The starting design is a 124-residue nanobody that lays its long CDR3 loop along a strand of its target, a DUF2325 domain-containing protein from Priestia koreensis. All structures and binding changes here come from computer predictions, not measurements.

Target sequence: MKKTVAIFGGDKESTYKQLGKKNGCDVLFHNGKARNGGTVKAFQPLVNKADFCIVLLGSIGHISQDLIKELGKELGKPVIFQPGKGVSAALRKGLELVEVV

Starting nanobody, numbered sequentially along the chain: QVQLQESGGGLVQAGGSLRLSCAASGRTSIIDRMGWFRQAPGKEREFVAAIKWSSGSTYDADSVKGRFAISRDNAKNTVYLQMNSLKPEDTAVYYCAAEAELTEGGLVIIIWYWGQGTQVTVSS

Backbone model:
């Protein structure tokens, strides 16, 4: 069954989706920015639909990072925190984690 | 790296009780929390209860508050779910889950390990 990743942070949505396509993975994207301090309504549907999440640490504020972390805990979804700009290693690792029988 | 073995499921009359057990083995030192999720047919998996390994603090879903209690036996690396006052709507497959934090290749990964599930059926 095709897996879905939610990627949070950065501004390279088309690049992330091309990388997902190359790896047989659907990509949901949010840049992690929120207005008026509240992002739960924006993040929850994405985390819920995804098989795992990637958070690009240098591209997303601490409030949003913490919300995604807590949503992962509440919904039982793996979350990978990537300190650099590249998504490839995190995507491959996440796919390994969710494709284990 | 972490294996979870559930037990204690079965068929019970409404108003009855069951106790589920989940024994963790393998690399148990990386576990931050253990707990239970459940999934009824045609519904999304939902959180039931969890216990933080270091503090013993417990967390319950509203739907089970006052009826279910989670506990652990530190010596046995085992968590228990005591289910009282069971209702037909509690019928589901109950999954033991362990949350762990890993660092690998410069990545910080929060991952879940899952048991295979145990069926709980509550008849009226």
């Amino acid at each position: 069954m095709k897996k879905t990743v939610a990627i949070f942070g950065g501004d390279k949505e088309s690049t992330y989706k091309q990388l997902g396509k190359k790896n047989g993975c659907d990509v949901l994207f949010h840049n992690g920015k929120a207005r008026n301090g509240g992002t739960v309504k924006a993040f929850q549907p994405l985390v819920n639909k995804a098989d795992f999440c990637i958070v690009l640490l240098g591209s997303i504020g601490h409030i949003s990072q913490d919300l995604i972390k807590e949503l992962g805990k509440e919904l039982g979804k793996p979350v990978i925190f990537q300190p650099g700009k590249g998504v490839s290693a995190a995507l491959r690792k996440g796919l390994e984690l969710v494709e284990v029988v | 790296q972490v294996q979870l073995q559930e037990s204690g499921g079965g068929l019970v009359q409404a108003g009855g009780s069951l106790r589920l057990s989940c024994a963790a083995s393998g690399r148990t030192s990386i576990i931050d929390r253990m707990g239970w999720f459940r999934q009824a047919p045609g519904k999304e998996r939902e959180f039931v209860a969890a216990i933080k390994w270091s503090s013993g603090s417990t967390y319950d879903a509203d739907s089970v508050k006052g009826r279910f209690a989670i506990s652990r036996d530190n010596a046995k690396n085992t968590v228990y779910l005591q289910m009282n006052s069971l209702k037909p709507e509690d019928t589901a497959v109950y999954y033991c889950a362990a949350e762990a934090e890993l660092t690998e290749g410069g990545l910080v990964i929060i991952i879940w390990y899952w048991g295979q599930g145990t069926q709980v059926t509550v008849s009226s």

In CDR3, Val108 and Ile110 make backbone hydrogen bonds to target Phe81 and Val79, while Leu107, Ile109 and Ile111 cover a patch around target Ile80 and Leu97. Binder Glu104 pairs with target Lys93. Binder Arg33, Glu99 and Trp112 gather around target Lys73, and framework residues meet the nearby target loop at Gly76. Each step makes replacements in the best nanobody so far, the template.

Step 1 is L107Y, replacing a leucine that rests against target Ile80, Gln82, Ala90 and Lys93. The mutant is predicted to bind less avidly than the template. It has no reliable pose, so crowding by the larger ring is only a guess.

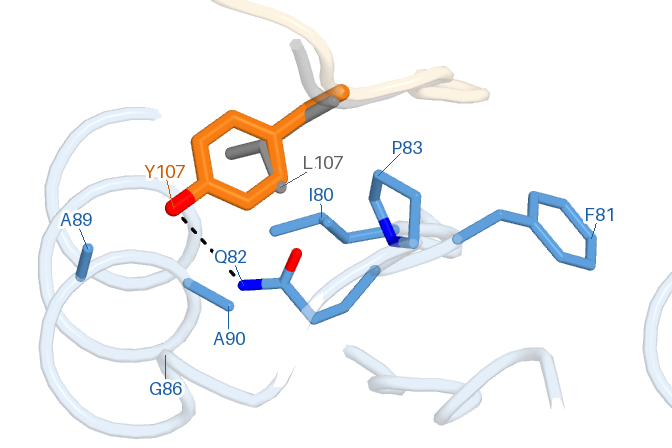
L107Y near target Ile80, Gln82 and Ala90, with the old side chain gray, the new one orange and target residues blue. In every panel, a dashed line is a polar contact in that particular model; some don't hold up in repeat predictions, and the text doesn't count them.

Step 2, I110N, replaces an isoleucine touching target Lys69 and Phe81. My read on the prediction: a large gain in affinity, making this the template. Asn110 gives up those contacts but keeps the backbone bond to target Val79. Binder Glu99 now forms a salt bridge with target Lys73, and binder Trp112 hydrogen-bonds to the backbone of target Lys77, so the benefit may come from better-seated neighbors.

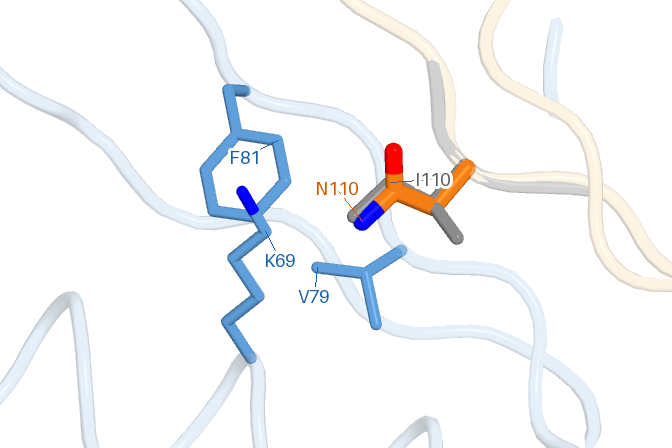
I110N beside target Lys69, Val79 and Phe81.

Step 3, L107D+V108L, changes the leucine over target Ile80 and the valine paired with target Phe81. Together they are predicted to make the nanobody bind far worse. No dependable pose emerges. Burying a charge on a greasy patch could be costly, but the two effects cannot be separated.

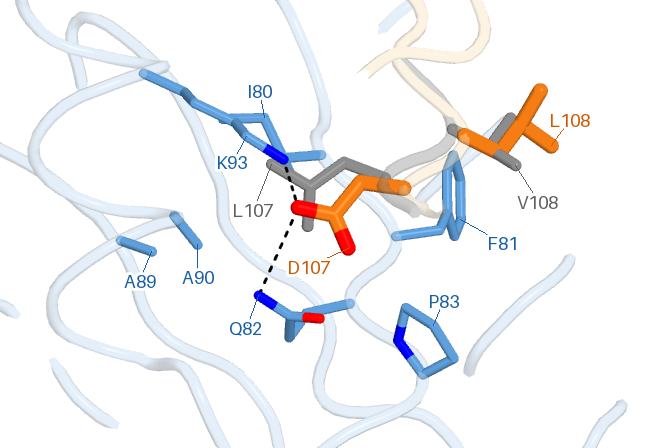
L107D+V108L near target Ile80, Phe81 and Ala90.

Step 4, E99Q, neutralizes the CDR3 glutamate paired with target Lys73. This mutant is expected to bind far less avidly. Gln99 still touches the lysine but cannot form a salt bridge, and binder Trp112 loses target Lys77 and Pro78. The charge pair may help hold this region in place.

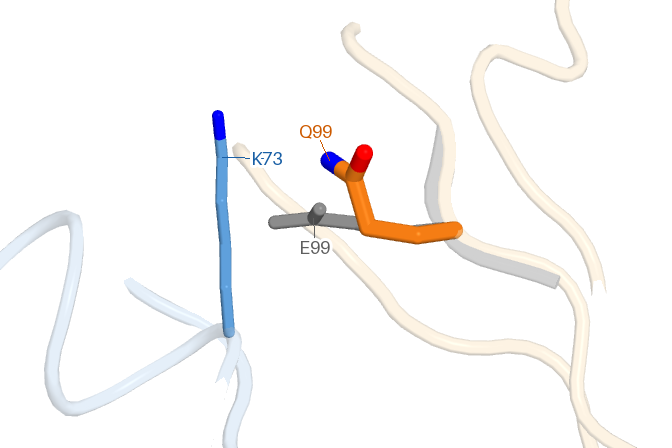
E99Q beside target Lys73.

Step 5, N110L, replaces an asparagine whose only contact is its backbone bond to target Val79. The prediction reads as a large loss in affinity. Leu110 reaches target Lys69 and Phe81, but framework Phe37 loses target Leu75 and Gly76, and framework Glu44 loses target Asn48. In this template, local packing seems to cost contacts farther away.

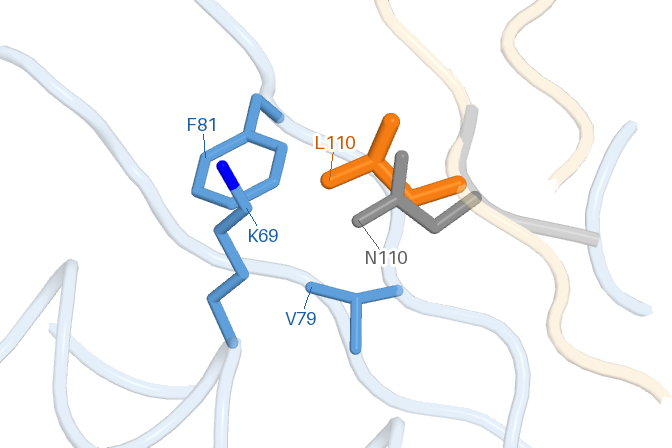
N110L with target Lys69, Val79 and Phe81.

Step 6, R33D, reverses the charge of a CDR1 arginine lying close to the likewise positive target Lys73. The replacement makes predicted binding worse. Asp33 forms a salt bridge with that lysine, but binder Lys52 now sits near it too, and binder Trp112 loses target Lys77 and Pro78. Those costs may outweigh the new pair.

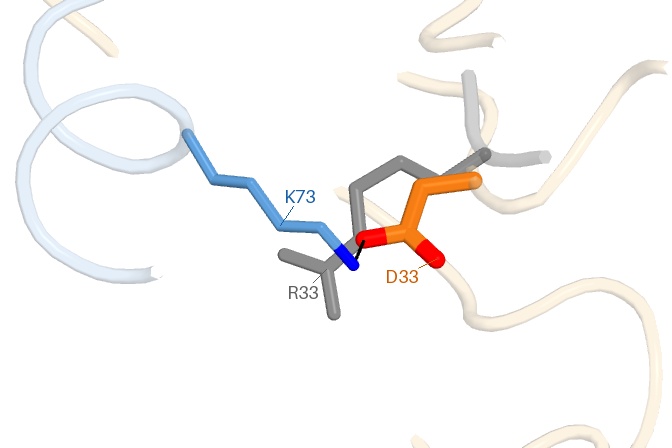
R33D beside target Lys73.

Step 7, R33A, trims the same arginine near target Lys73 to a methyl group. The mutant is predicted to bind far less avidly. Ala33 has no consistent contact, and binder Trp112 loses its bond to target Lys77. Arginine may support the local arrangement despite its charge.

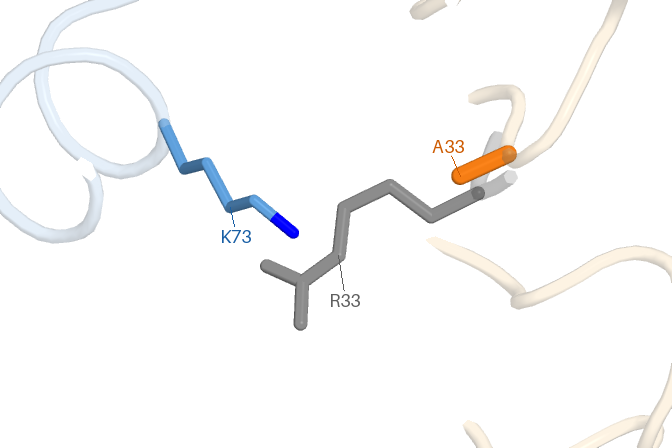
R33A near target Lys73.

Step 8, E99D, shortens the acid paired with target Lys73 by one carbon. My read is a large loss in predicted affinity. Asp99 makes no steady contact, and framework Phe37 and Glu44 lose theirs. Charge apparently needs enough reach to be useful.

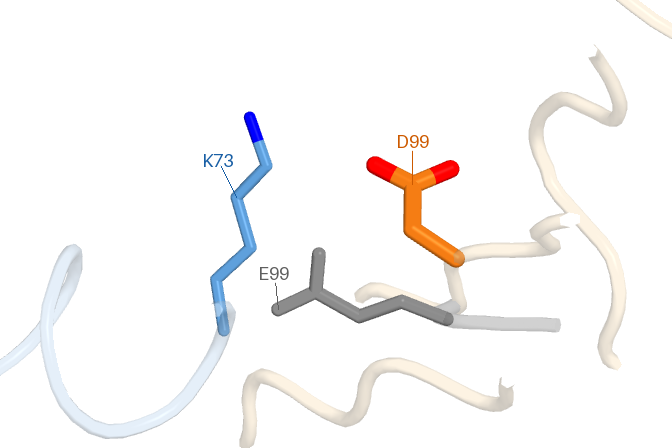
E99D near target Lys73.

Step 9, G106D, adds a side chain to a CDR3 glycine that only grazes target Pro83. This makes predicted binding better, and the replacement joins the template. Asp106 rests on that proline, while binder Asn110 and Ile111 pick up target Lys69 and Pro78. Framework Phe37 shifts onto target Lys73, which binder Arg33 no longer approaches. Either the added packing or the shift could help.

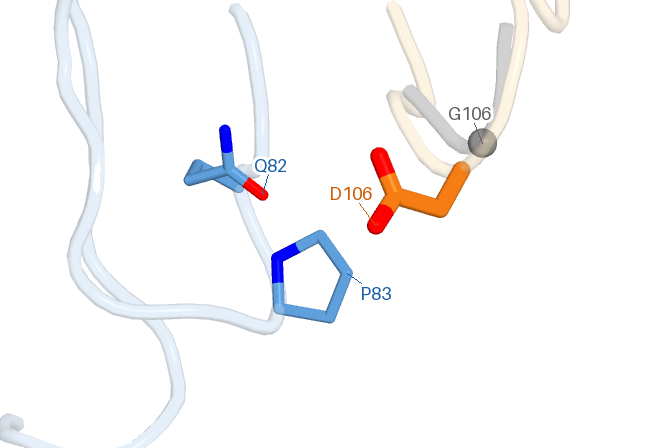
G106D beside target Gln82 and Pro83.

Step 10, V108R+N110Y, changes the valine bonded to target Phe81 and the asparagine contacting target Lys69 and Val79. The double mutant is expected to bind less avidly. Both backbone bonds survive and Tyr110 adds target Phe81, but framework Phe37 and Trp114 stop packing against target Lys73. Neither replacement can be blamed alone.

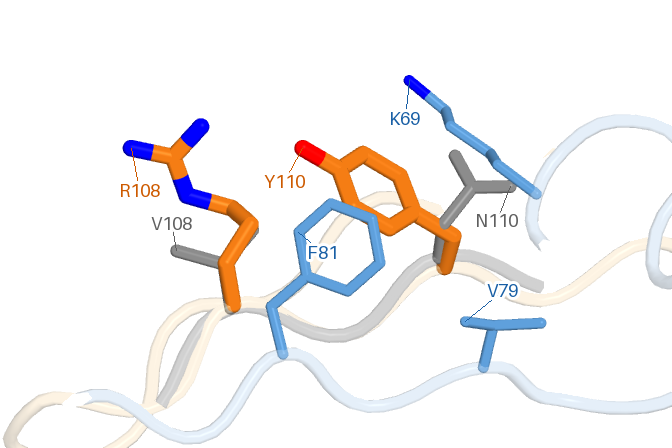
V108R+N110Y with target Lys69, Val79 and Phe81.

Step 11 tries E99Q in the current template, where the glutamate merely brushes target Lys69. The prediction points to a large loss in affinity. Gln99 touches target Lys73, binder Arg33 is near that lysine again, and framework Phe37 and Trp114 let go of it. There is no salt bridge to lose here, so glutamate may also serve to balance the nearby positive charges.

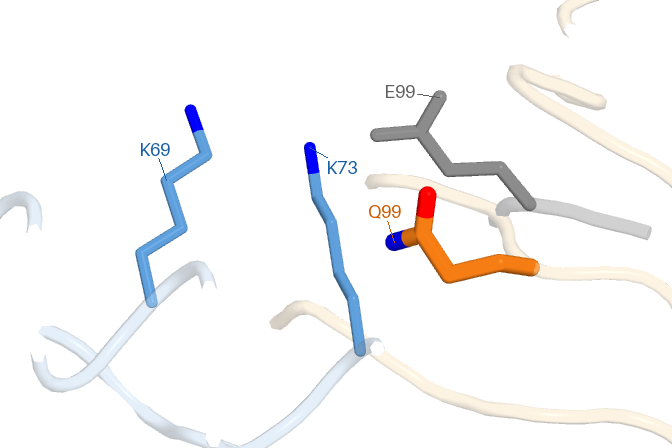
E99Q with target Lys69 and Lys73.

Step 12, N110I+I111P, replaces the asparagine at target Lys69 and Val79 and the isoleucine against target Pro78 and Leu97. The pair is predicted to make the nanobody bind better, and both are carried forward. Ile110 regains target Phe81, Pro111 keeps target Leu97, and binder Arg33 leans on target Lys73. Proline may stiffen the loop in a shape that suits isoleucine, though this step does not separate their contributions.

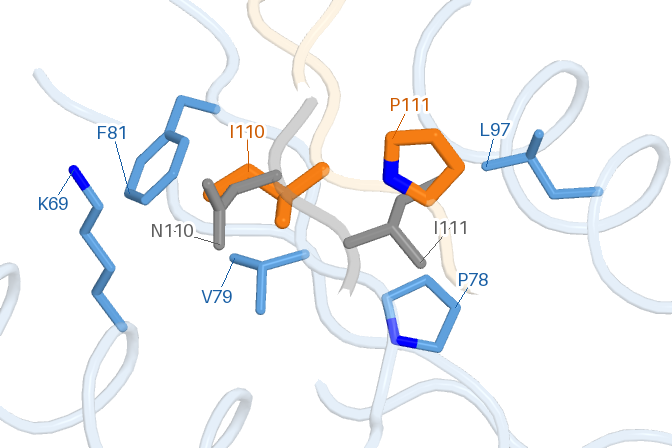
N110I+I111P among target Lys69, Pro78, Phe81 and Leu97.

Step 13, I110L, moves the branch point of the side chain touching target Lys69 and Phe81. The mutant is expected to bind about as well as the template, which stays unchanged. Leu110 keeps those contacts and adds packing against target Val79, suggesting that either shape now fits.

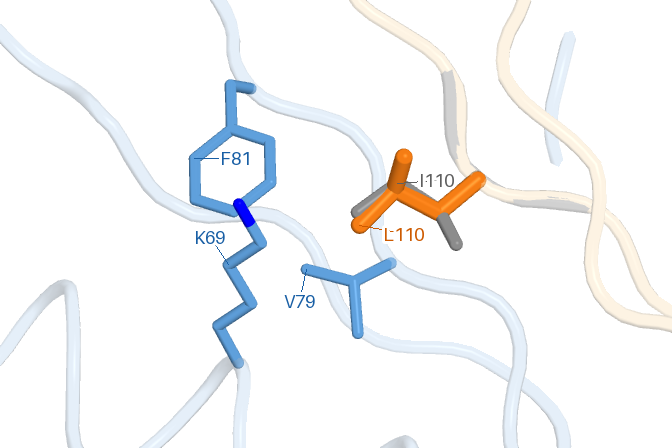
I110L beside target Lys69, Val79 and Phe81.

Step 14, W112F, shrinks the CDR3 tryptophan spanning target Lys73, Gly76, Lys77 and Pro78. My read is a loss in predicted affinity. Phe112 covers much of that surface but misses target Pro78 and the hydrogen bond to the target Lys77 backbone, plausibly because its ring is smaller and has no NH.

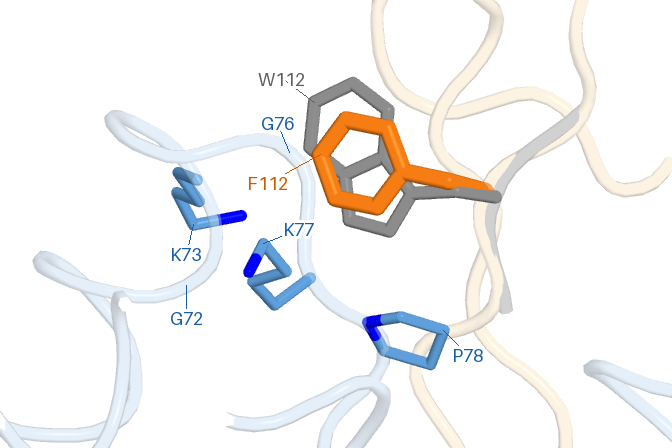
W112F against target Lys73, Gly76, Lys77 and Pro78.

Step 15, R33W, puts an aromatic ring in place of the arginine leaning on target Lys73. It makes modelled binding far worse. Trp33 still touches the lysine, binder Glu101 pairs with target Lys69, and framework Glu44 loses target Asn48. These contacts do not explain so large a drop.

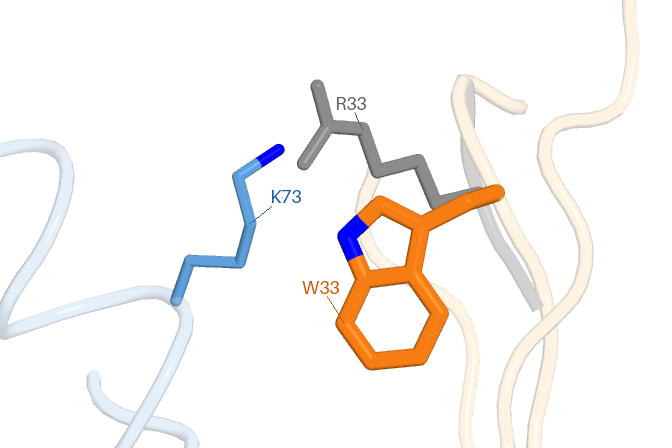
R33W beside target Lys73.

Step 16 revisits L107Y, with the leucine now nestled among target Ile80, Gln82, Ala89 and Ala90. The mutant is predicted to bind far less avidly. Tyr107 hydrogen-bonds to target Gln82 and reaches target Pro83 and Lys93, but leaves both alanines. The ring probably cannot fit where leucine does.

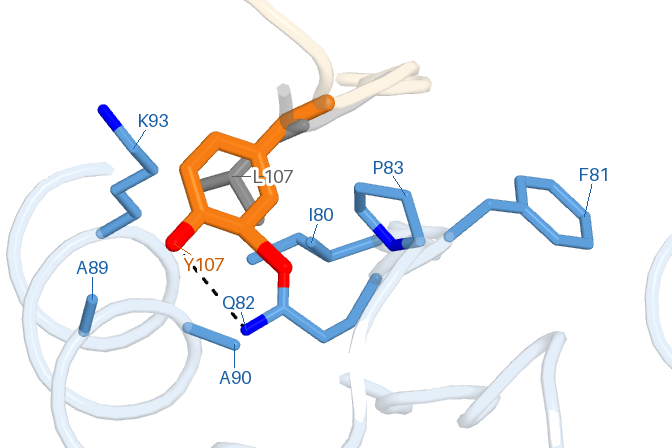
L107Y among target Ile80, Gln82, Ala89 and Ala90.

Step 17, W112R, swaps the tryptophan lying across target Lys73 and the adjoining loop for a positive side chain. I read the prediction as a large loss in affinity. Arg112 bonds to the backbone of target Lys73 but loses target Lys77, and binder Glu99 loses its salt bridge. Another cation likely suits this lysine-rich spot poorly.

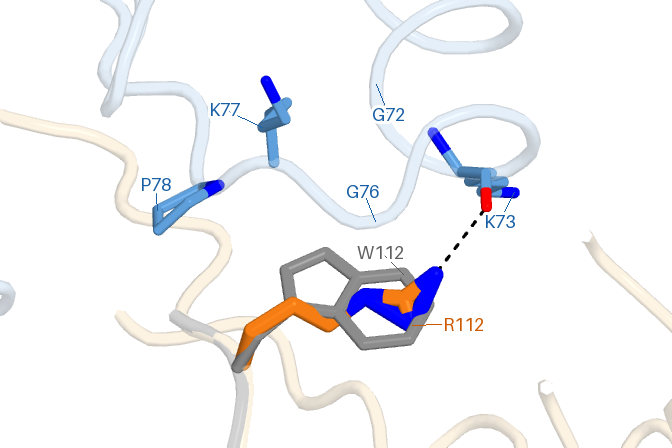
W112R near target Lys73, Gly76, Lys77 and Pro78.

Step 18, W112S, puts a small polar residue where the same tryptophan covers the target loop. The replacement makes predicted binding far worse. Ser112 only skims target Gly76, Lys77 and Pro78, and the salt bridge from binder Glu99 breaks, suggesting that the large ring also steadies its neighbors.

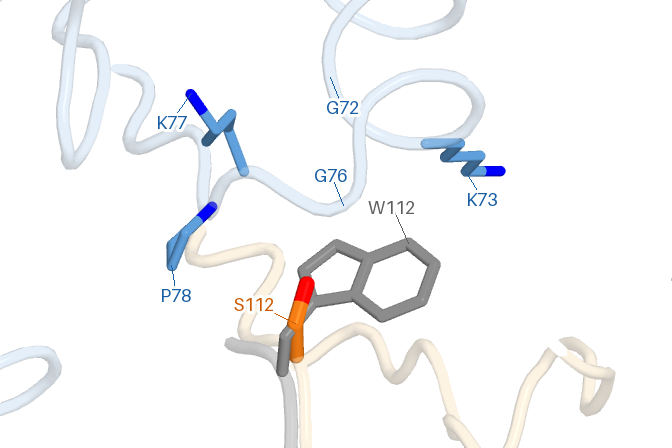
W112S near target Gly76, Lys77 and Pro78.

The best design is the template from step 12, which has a confidently modelled interface and is predicted to bind far better than the start. Because binder position 110 returns to isoleucine, the net change is just G106D+I111P.

Final sequence: QVQLQESGGGLVQAGGSLRLSCAASGRTSIIDRMGWFRQAPGKEREFVAAIKWSSGSTYDADSVKGRFAISRDNAKNTVYLQMNSLKPEDTAVYYCAAEAELTEGDLVIIPWYWGQGTQVTVSS

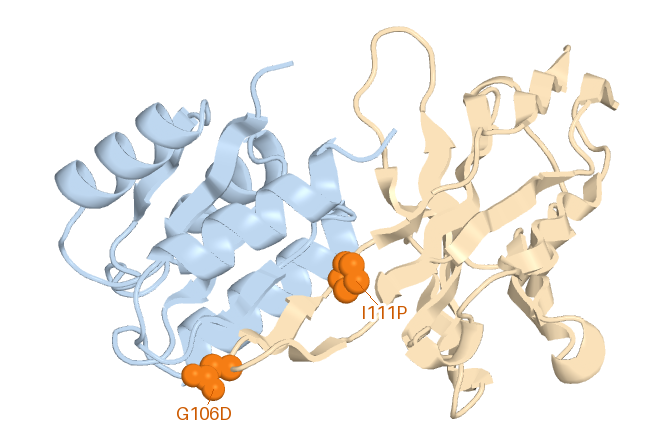
The final complex, with the target pale blue, the binder pale orange, and binder Asp106 and Pro111 as orange spheres.

For this target, the predictions favor a CDR3 that pairs its backbone with target Val79 and Phe81 through positions 110 and 108. Alongside that pairing, they favor aspartate at binder position 106 against target Pro83, and leucine at 107 against target Ile80, Ala89 and Ala90. Binder position 110 depends on context: asparagine is preferred in the early templates with Ile111, while isoleucine and leucine serve equally alongside Asp106 and Pro111.

Around target Lys73, the predictions favor three binder residues: Trp112 for its broad ring and hydrogen bond, Glu99 for its charge and length, and Arg33, which outperforms all three alternatives despite the apparent repulsion. They argue against tyrosine at 107, a shorter or neutral side chain at 99, and a smaller or positive one at 112. They also suggest judging any new salt bridge or hydrogen bond by what the rest of the interface gives up to make it.